User: A phenylalanine on a loop of the target, a DUF3024 domain-containing protein, sits among several side chains of a 91-residue minibinder.

Target: MPLPVLAQHLARNRLAAYCEQRYPPELRESVRLDLRFEDDAVVLYESRPSPQHAGQWIHLDIARFRYNLGSGTWLLDAPSFGGHSPWRQYSHRPERELRRLLALLDEDAEGVFWS

Starting binder: MIDELLSELDRLFLRFVSDPEAQKRYEETSQQLLDAVKATPPEKFSLRQLRRMQKQLPFFADYIEHNPDSELSKILRELIDLLEEIIEARS

Here is the predicted structure of the unmutated complex.
Amino acid sequence: MPLPVLAQHLARNRLAAYCEQRYPPELRESVRLDLRFEDDAVVLYESRPSPQHAGQWIHLDIARFRYNLGSGTWLLDAPSFGGHSPWRQYSHRPERELRRLLALLDEDAEGVFWS
Amino acid sequence: MIDELLSELDRLFLRFVSDPEAQKRYEETSQQLLDAVKATPPEKFSLRQLRRMQKQLPFFADYIEHNPDSELSKILRELIDLLEEIIEARS
């Protein structure tokens, strides 16, 4: 099921602030964070300029936030290292506020998001 | 050893386009990384090390696509194949 429009707006507002706080505008020529919507989730990805092609960017997925419509809560996924899915569940406690998942992302206790 | 080589690749990437010396060092460092990874049993890699190597893959793919016959591309292809092998062995 696609992410509801209201959840998209809330996620975009919260995550956009996070992205700008992590990579201020003066860094935009060197690195960017952005988000895309996929089904019931928002994916945070990093982009860096291609050294081979001016004007092209190389993308790297960082994290996925999955939304549960029934409970109105989120879970955090980390990139997978193989298997059947590009993602693996990272957090197990459903959270109503993305703020708490962003704290886990910043902490990166296992070194799997930012490295 | 592997962490230090990955850090060096990150530093060299910043200079890669504008500095032929950085390109040579990138190739040398990539070969050293390949040798070190070959010498390491798959179960000895930390999740952080696997993620750091995985993060290099988009650049490796971009470079290989545009320089398919270069010596560096040969090294990068071996690194990609080896990482896939390591991940499969740990699955």

Expert: All structures and binding effects here are computed from modelled interfaces, not measured.

User: Binder Leu14, in helix 1, makes no lasting contact with the target. Is L14P deleterious to binding?

Expert: No, it is predicted to be highly advantageous. Pro14 makes no lasting contact either, but binder Phe13 now reaches target Ile58, and binder Phe16 meets target Pro51. Proline may reshape the end of helix 1 and so reposition its neighbours. This mutant becomes the reference, the best design so far, on which replacements are made and judged.

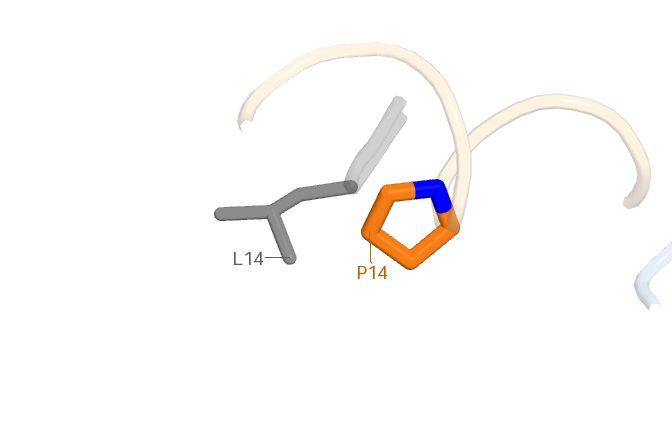
L14P, with the old side chain gray and the new one orange; target residues, blue in close-ups, are too distant to appear here. Each close-up shows one of several predicted models, with close polar atoms joined by dashes; the description keeps to bonds found in a majority of the models.

User: In helix 3, binder Arg51 hydrogen-bonds to the backbone of target Asp61 and Val112 and lies against Pro79, Phe81 and Val112. Binder Phe59 touches target Arg48 and Ile58. Is R51F/F59M a stronger binder?

Expert: No, it is predicted to be much weaker. Phe51 keeps the packing but cannot make those hydrogen bonds, and Met59 touches only target Ile58. Losing arginine's bonds is a plausible cause, though either replacement could contribute.

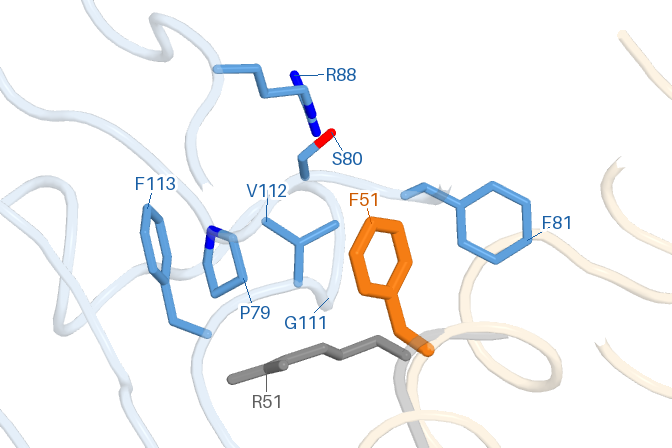
R51F beside target Pro79, Phe81 and Val112.

User: Binder Phe16 rests on target Pro51, and binder Phe59 on target Arg48 and Ile58. Is F16V/F59I expected to increase affinity?

Expert: No, a decrease is expected. Val16 still reaches Pro51, but Ile59 only grazes its two partners. Isoleucine probably covers that surface less well than the ring, though its effect is not isolated.

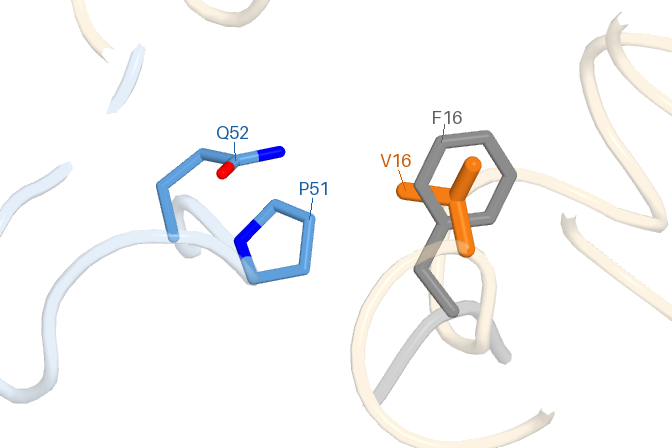
F16V beside target Pro51 and Gln52.

User: The binder's own Arg48, in helix 3, lies against target Gly111 and Ser115. Is R48L deleterious?

Expert: Yes, the predicted loss is large. Leu48 keeps Gly111 but loses Ser115. A long, polar side chain probably suits this target loop better, given its backbone groups and the acidic Asp108 and Glu110 nearby.

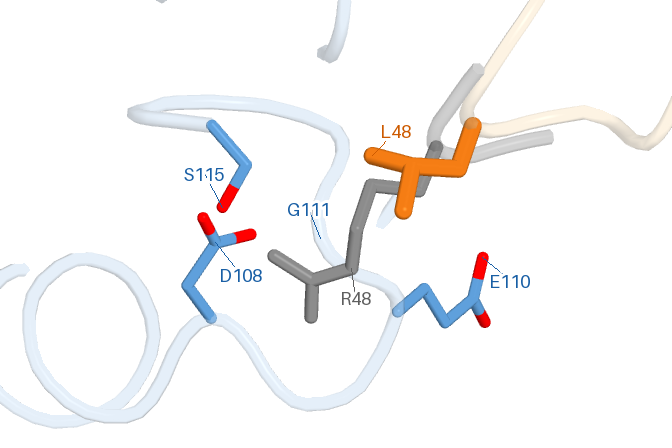
R48L with target Asp108, Glu110, Gly111 and Ser115.

User: Binder Val17, in a loop, touches target Pro51, while binder Leu50 in helix 3 touches target Phe81. Does V17W/L50F bind more strongly?

Expert: No, it is predicted to bind far more weakly. The mutant cannot be placed reliably on the target, so its contacts are unknown. Both replacements add bulk, which suggests crowding at one site or both.

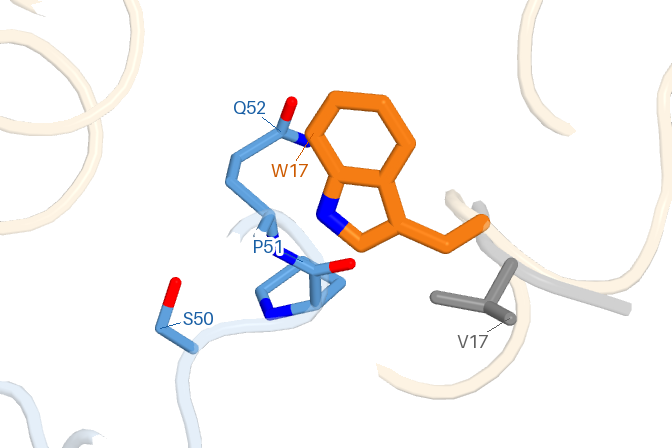
V17W laid onto the reference's pose, near target Ser50, Pro51 and Gln52.

User: Binder Asp62, in helix 3, hydrogen-bonds to target Ser50 and touches Ile58, and binder Arg48 meets target Gly111 and Ser115. Should R48F/D62N raise affinity?

Expert: No, it is expected to lower it. Asn62 keeps both contacts and adds a hydrogen bond to target Gln56, as does binder His66. Phe48 loses Ser115, as leucine does, so position 48 is the likelier culprit, although the loss of aspartate's charge may also matter.

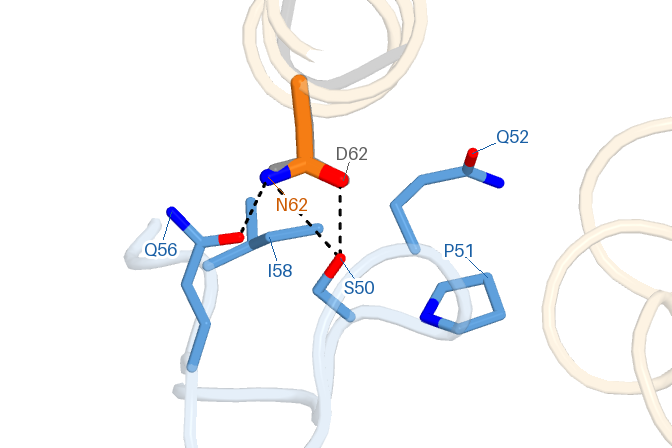
D62N with target Ser50, Gln56 and Ile58.

User: Binder Lys55, in helix 3, lies along target Leu60 and hydrogen-bonds to the backbone of Trp114 and Ser115. Does K55F harm binding?

Expert: Yes, it is predicted to be severely deleterious. Phe55 contacts target Leu60, Ile62, Trp114 and Ser115 but forms no hydrogen bonds, and binder Phe13 and Phe59 each lose a partner. The ring may cover polar backbone without satisfying it and shift the binder.

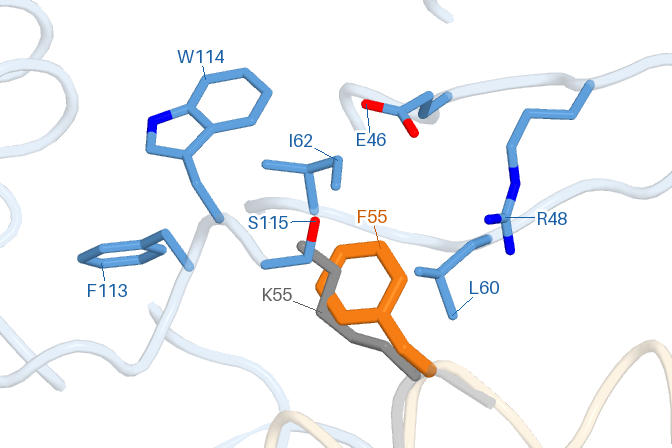
K55F among target Leu60, Ile62, Trp114 and Ser115.

User: Binder Phe16 sits on target Pro51, while binder Leu83 in helix 4 has no consistent partner. Is F16T/L83Y a stronger binder?

Expert: Yes, it is predicted to be stronger, and it becomes the reference. Thr16 brushes target Pro51 and Gln52, and Tyr83 brushes target Phe81. Binder Arg51 gains a bond to the backbone of target Phe113 and a contact with Ser115, and binder Val17 reaches target Gln52. The benefit may come from this better seating, but neither replacement can be credited alone.

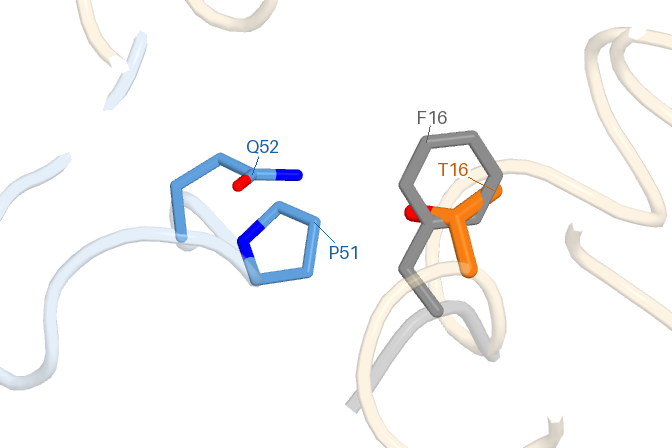
F16T beside target Pro51 and Gln52.

User: Binder Lys55 now touches target Leu60 and bonds to the Trp114 backbone. Binder Asn67, in a loop, hydrogen-bonds to target Gln52. Is K55E/N67D expected to increase affinity?

Expert: No, a large decrease is expected. Glu55 keeps Leu60 and bonds to target Ser115 instead, while Asp67 loses touch with the target. Binder Arg51 and Arg52 also lose Ser115. Both the missing Gln52 bond and a negative charge near the target's C-terminus could be costly.

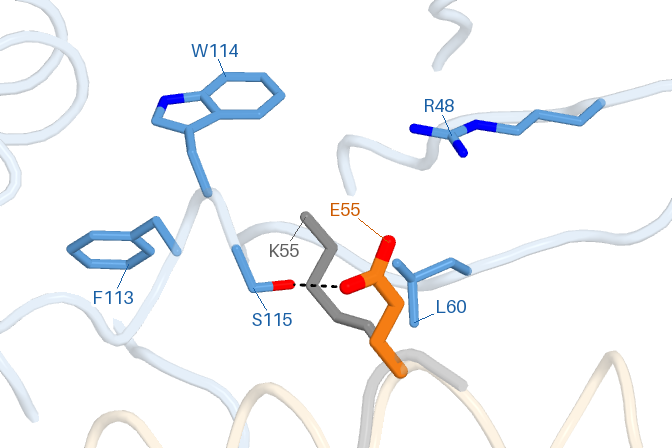
K55E with target Leu60, Trp114 and Ser115.

User: In this reference, binder Arg48 rests against target Gly111. Is R48H deleterious?

Expert: Yes, it is predicted to weaken binding. His48 touches target Ser115 in place of Gly111, and binder Arg51 loses its own contact with Ser115. The short, rigid ring probably follows this loop less well than a flexible chain.

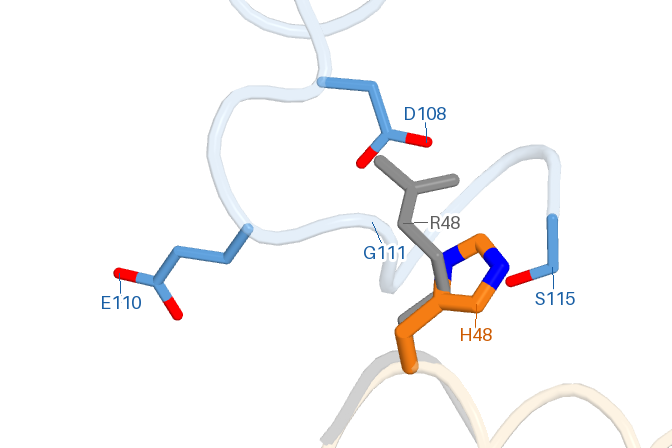
R48H with target Asp108, Glu110, Gly111 and Ser115.

User: Binder Phe13, in helix 1, contacts target Pro51 and Ile58, and binder Ile87 in helix 4 contacts target Phe81. Is F13P/I87G a stronger binder?

Expert: No, it is predicted to bind about as well, so the reference stays. Pro13 only skims Pro51, and Gly87 skims target Phe81 and Gly82. New contacts from binder Phe59 to target Pro51 and binder Asp62 to target Gln52 may compensate.

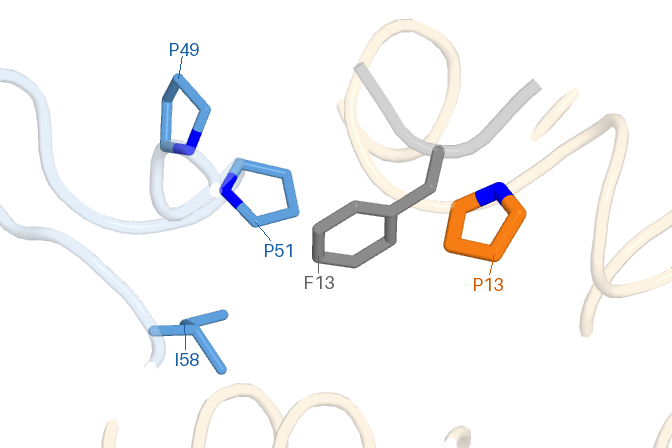
F13P near target Pro49, Pro51 and Ile58.

User: Binder Leu50 and Gln54, in helix 3, both lie against target Phe81, and Gln54 hydrogen-bonds to the backbone of target Ser80. Should L50F/Q54V increase affinity?

Expert: No, a large decrease is expected. No trustworthy arrangement of the complex emerges, so the new contacts are unknown. Valine cannot supply glutamine's hydrogen bond, and Phe50 may crowd target Phe81. Both mutants carrying L50F fare badly, which casts suspicion on it without isolating it.

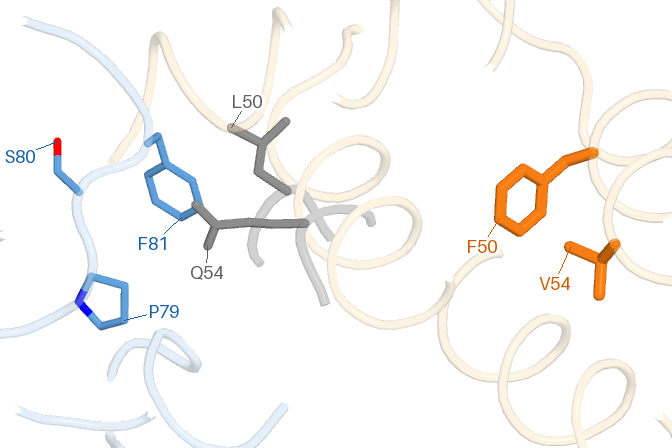
L50F/Q54V laid onto the reference's pose, near target Pro79, Ser80 and Phe81.

User: Binder Val17 touches target Pro51 and Gln52, and binder Lys55 meets target Leu60 and bonds to the Trp114 backbone. Is V17G/K55S deleterious?

Expert: No, it is predicted to be advantageous, and this mutant is the new reference. Gly17 only grazes its partners, and Ser55 keeps Leu60 without the hydrogen bond. Binder Arg48 now bonds to the Trp114 backbone. Serine may leave room for that arginine, or glycine may relax the binder's loop, but the two effects are not separated here.

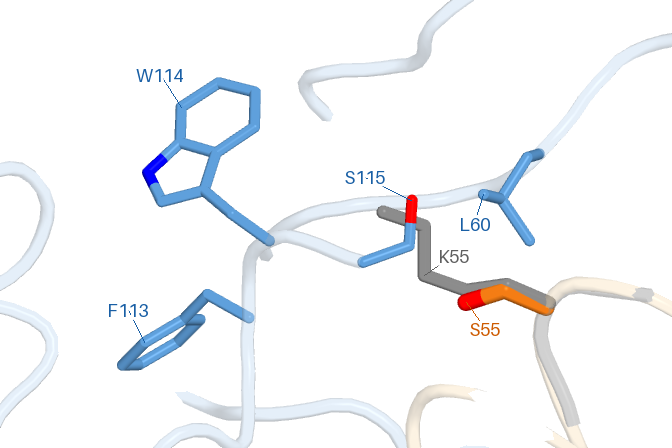
K55S with target Leu60, Phe113, Trp114 and Ser115.

User: Binder Ser55 rests on target Leu60, and binder Tyr83 brushes target Phe81. Is S55R/Y83Q a stronger binder?

Expert: No, it is predicted to be weaker. Arg55 forms a salt bridge with target Glu46, contacts Leu60, Trp114 and Ser115, and bonds to the Trp114 backbone. However, it comes close to the positive charge of target Arg48, the binder's own Arg48 loses its Trp114 bond, and Gln83 has no lasting contact. These costs may outweigh the gains.

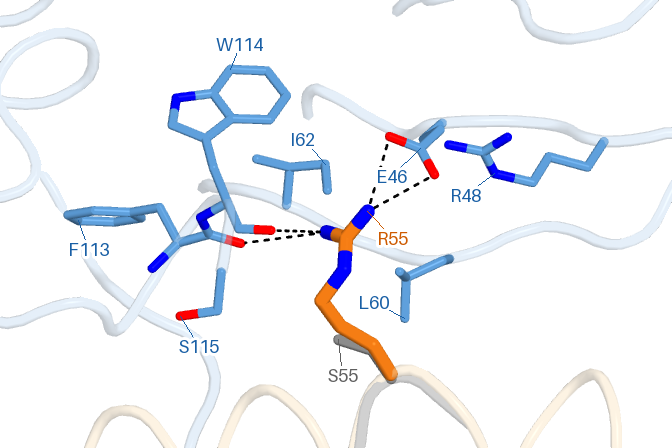
S55R among target Glu46, Arg48, Leu60, Trp114 and Ser115.

User: Binder Arg48 touches target Gly111 and bonds to the Trp114 backbone. Is R48Q expected to increase affinity?

Expert: No, essentially no change is expected, and the reference stays. Gln48 keeps Gly111 but lacks the bond. A flexible, polar side chain seems sufficient here, even without a charge.

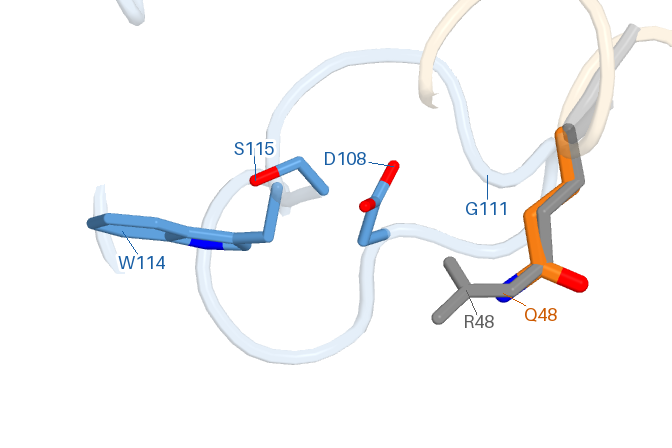
R48Q with target Asp108, Gly111, Trp114 and Ser115.

User: Binder Thr16 skims target Pro51 and Gln52, and binder Ser55 meets target Leu60. Does T16I/S55K harm binding?

Expert: No, it is predicted to be neutral, and it is not carried forward. Ile16 settles on Pro51, while Lys55 contacts target Leu60 and Trp114 and takes over the backbone bond from binder Arg48. That exchange may be an even trade, which hints that serine alone does not explain the gain from V17G/K55S.

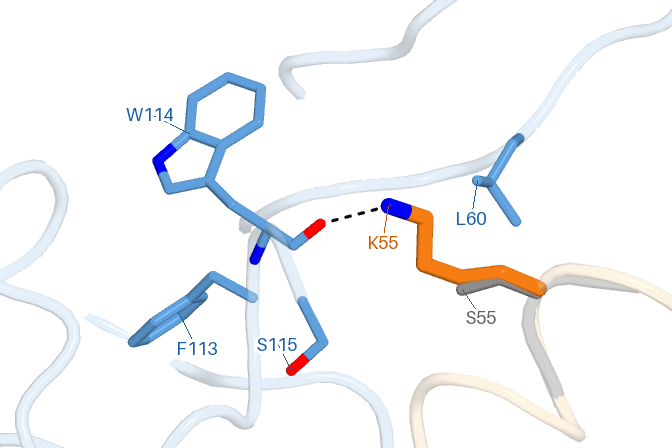
S55K with target Leu60, Phe113, Trp114 and Ser115.

User: Binder Gly17 grazes target Pro51 and Gln52, and binder Pro58, in helix 3, lightly meets target Ile58, His59 and Leu60. Does G17S/P58S bind more strongly?

Expert: No, it is predicted to be much weaker. Neither serine keeps a lasting contact, but losing such light contacts hardly explains the drop. Glycine and proline have unusual backbone preferences, so one or both may maintain a shape that fits the target.

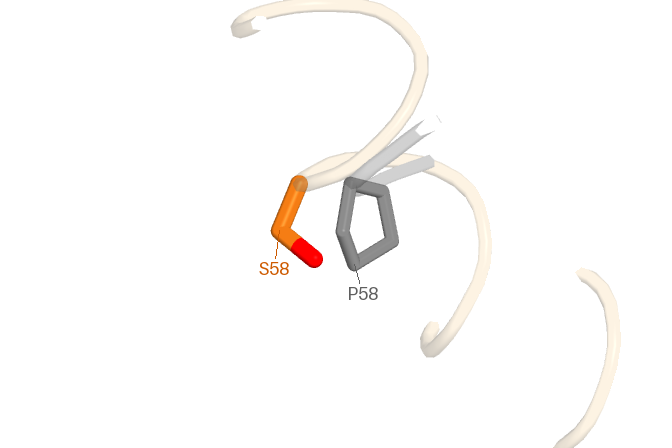
P58S, with the reference laid onto the mutant's pose and no target residue near enough to be drawn.

User: Binder Leu50 lies against target Phe81. Should L50I raise affinity?

Expert: No, affinity is expected to stay about the same, so the reference keeps leucine. Ile50 still meets Phe81, suggesting that either aliphatic side chain of this size fits beside the ring.

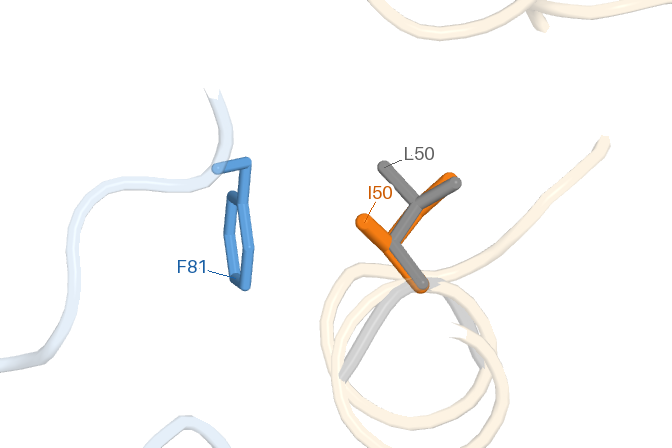
L50I beside target Phe81.

User: Binder Phe13 contacts target Pro51 and Ile58. Is F13M deleterious?

Expert: No, it is predicted to be neutral, and the reference is unchanged. Met13 keeps Pro51 and loses Ile58. Together with F13P/I87G, this suggests that position 13 does not need an aromatic ring.

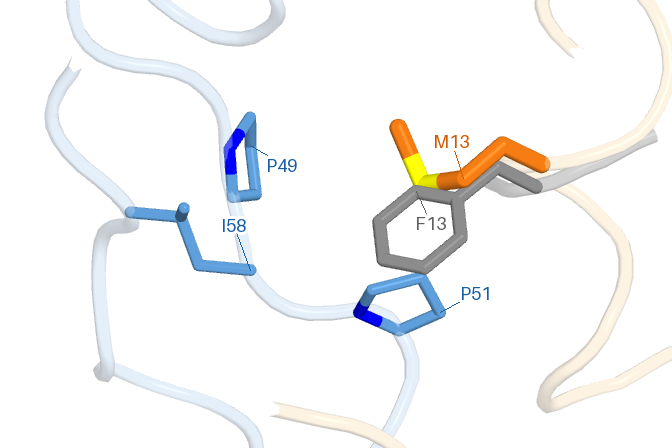
F13M near target Pro49, Pro51 and Ile58.

User: Which design is best overall?

Expert: The one carrying L14P/F16T/V17G/K55S/L83Y. It is predicted to bind far better than the starting binder, and its interface is modelled with confidence.

Final binder: MIDELLSELDRLFPRTGSDPEAQKRYEETSQQLLDAVKATPPEKFSLRQLRRMQSQLPFFADYIEHNPDSELSKILRELIDLYEEIIEARS

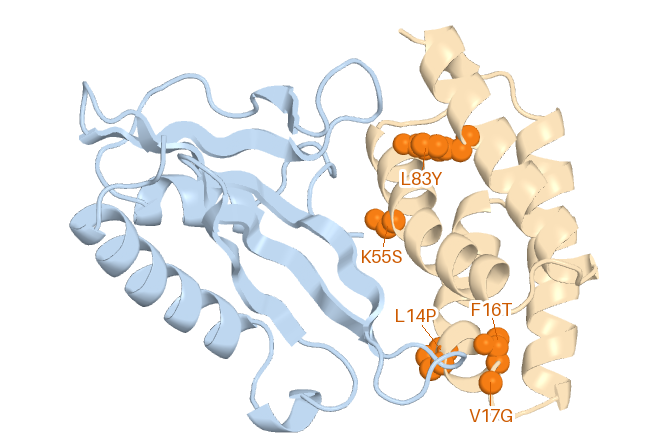
The final complex, with the target pale blue, the binder pale orange and the side chains that differ from the start as orange spheres.

User: What does this target want from a binder?

Expert: The predictions favor an interface carried mainly by helix 3. Binder Leu47, Leu50, Arg51 and Gln54 gather around target Phe81, joined by Ile87 from helix 4. Position 50 takes leucine or isoleucine. Arg51 and Gln54 combine packing with hydrogen bonds to the target's backbone and look worth keeping, although each is replaced only alongside another residue.

Further along, binder Phe59 covers target Arg48 and Ile58, binder Asp62 bonds to target Ser50, and binder Tyr63, His66 and Asn67 meet target Gln52. Binder position 48 favors a flexible, polar arginine or glutamine over leucine or a ring. Position 55 accepts serine or lysine, whereas phenylalanine is predicted to bind far worse, and double mutants with glutamate or arginine there also lose ground.

Backbone shape seems to matter too. Binder Pro14 brings a large predicted gain without a lasting contact of its own, and the predictions favor keeping Gly17 and Pro58, along with the Thr16 and Tyr83 pair. Position 13 is tolerant. Bulky aromatics at binder positions 17, 50 and 51 appear only in mutants with much weaker predicted binding and are best avoided.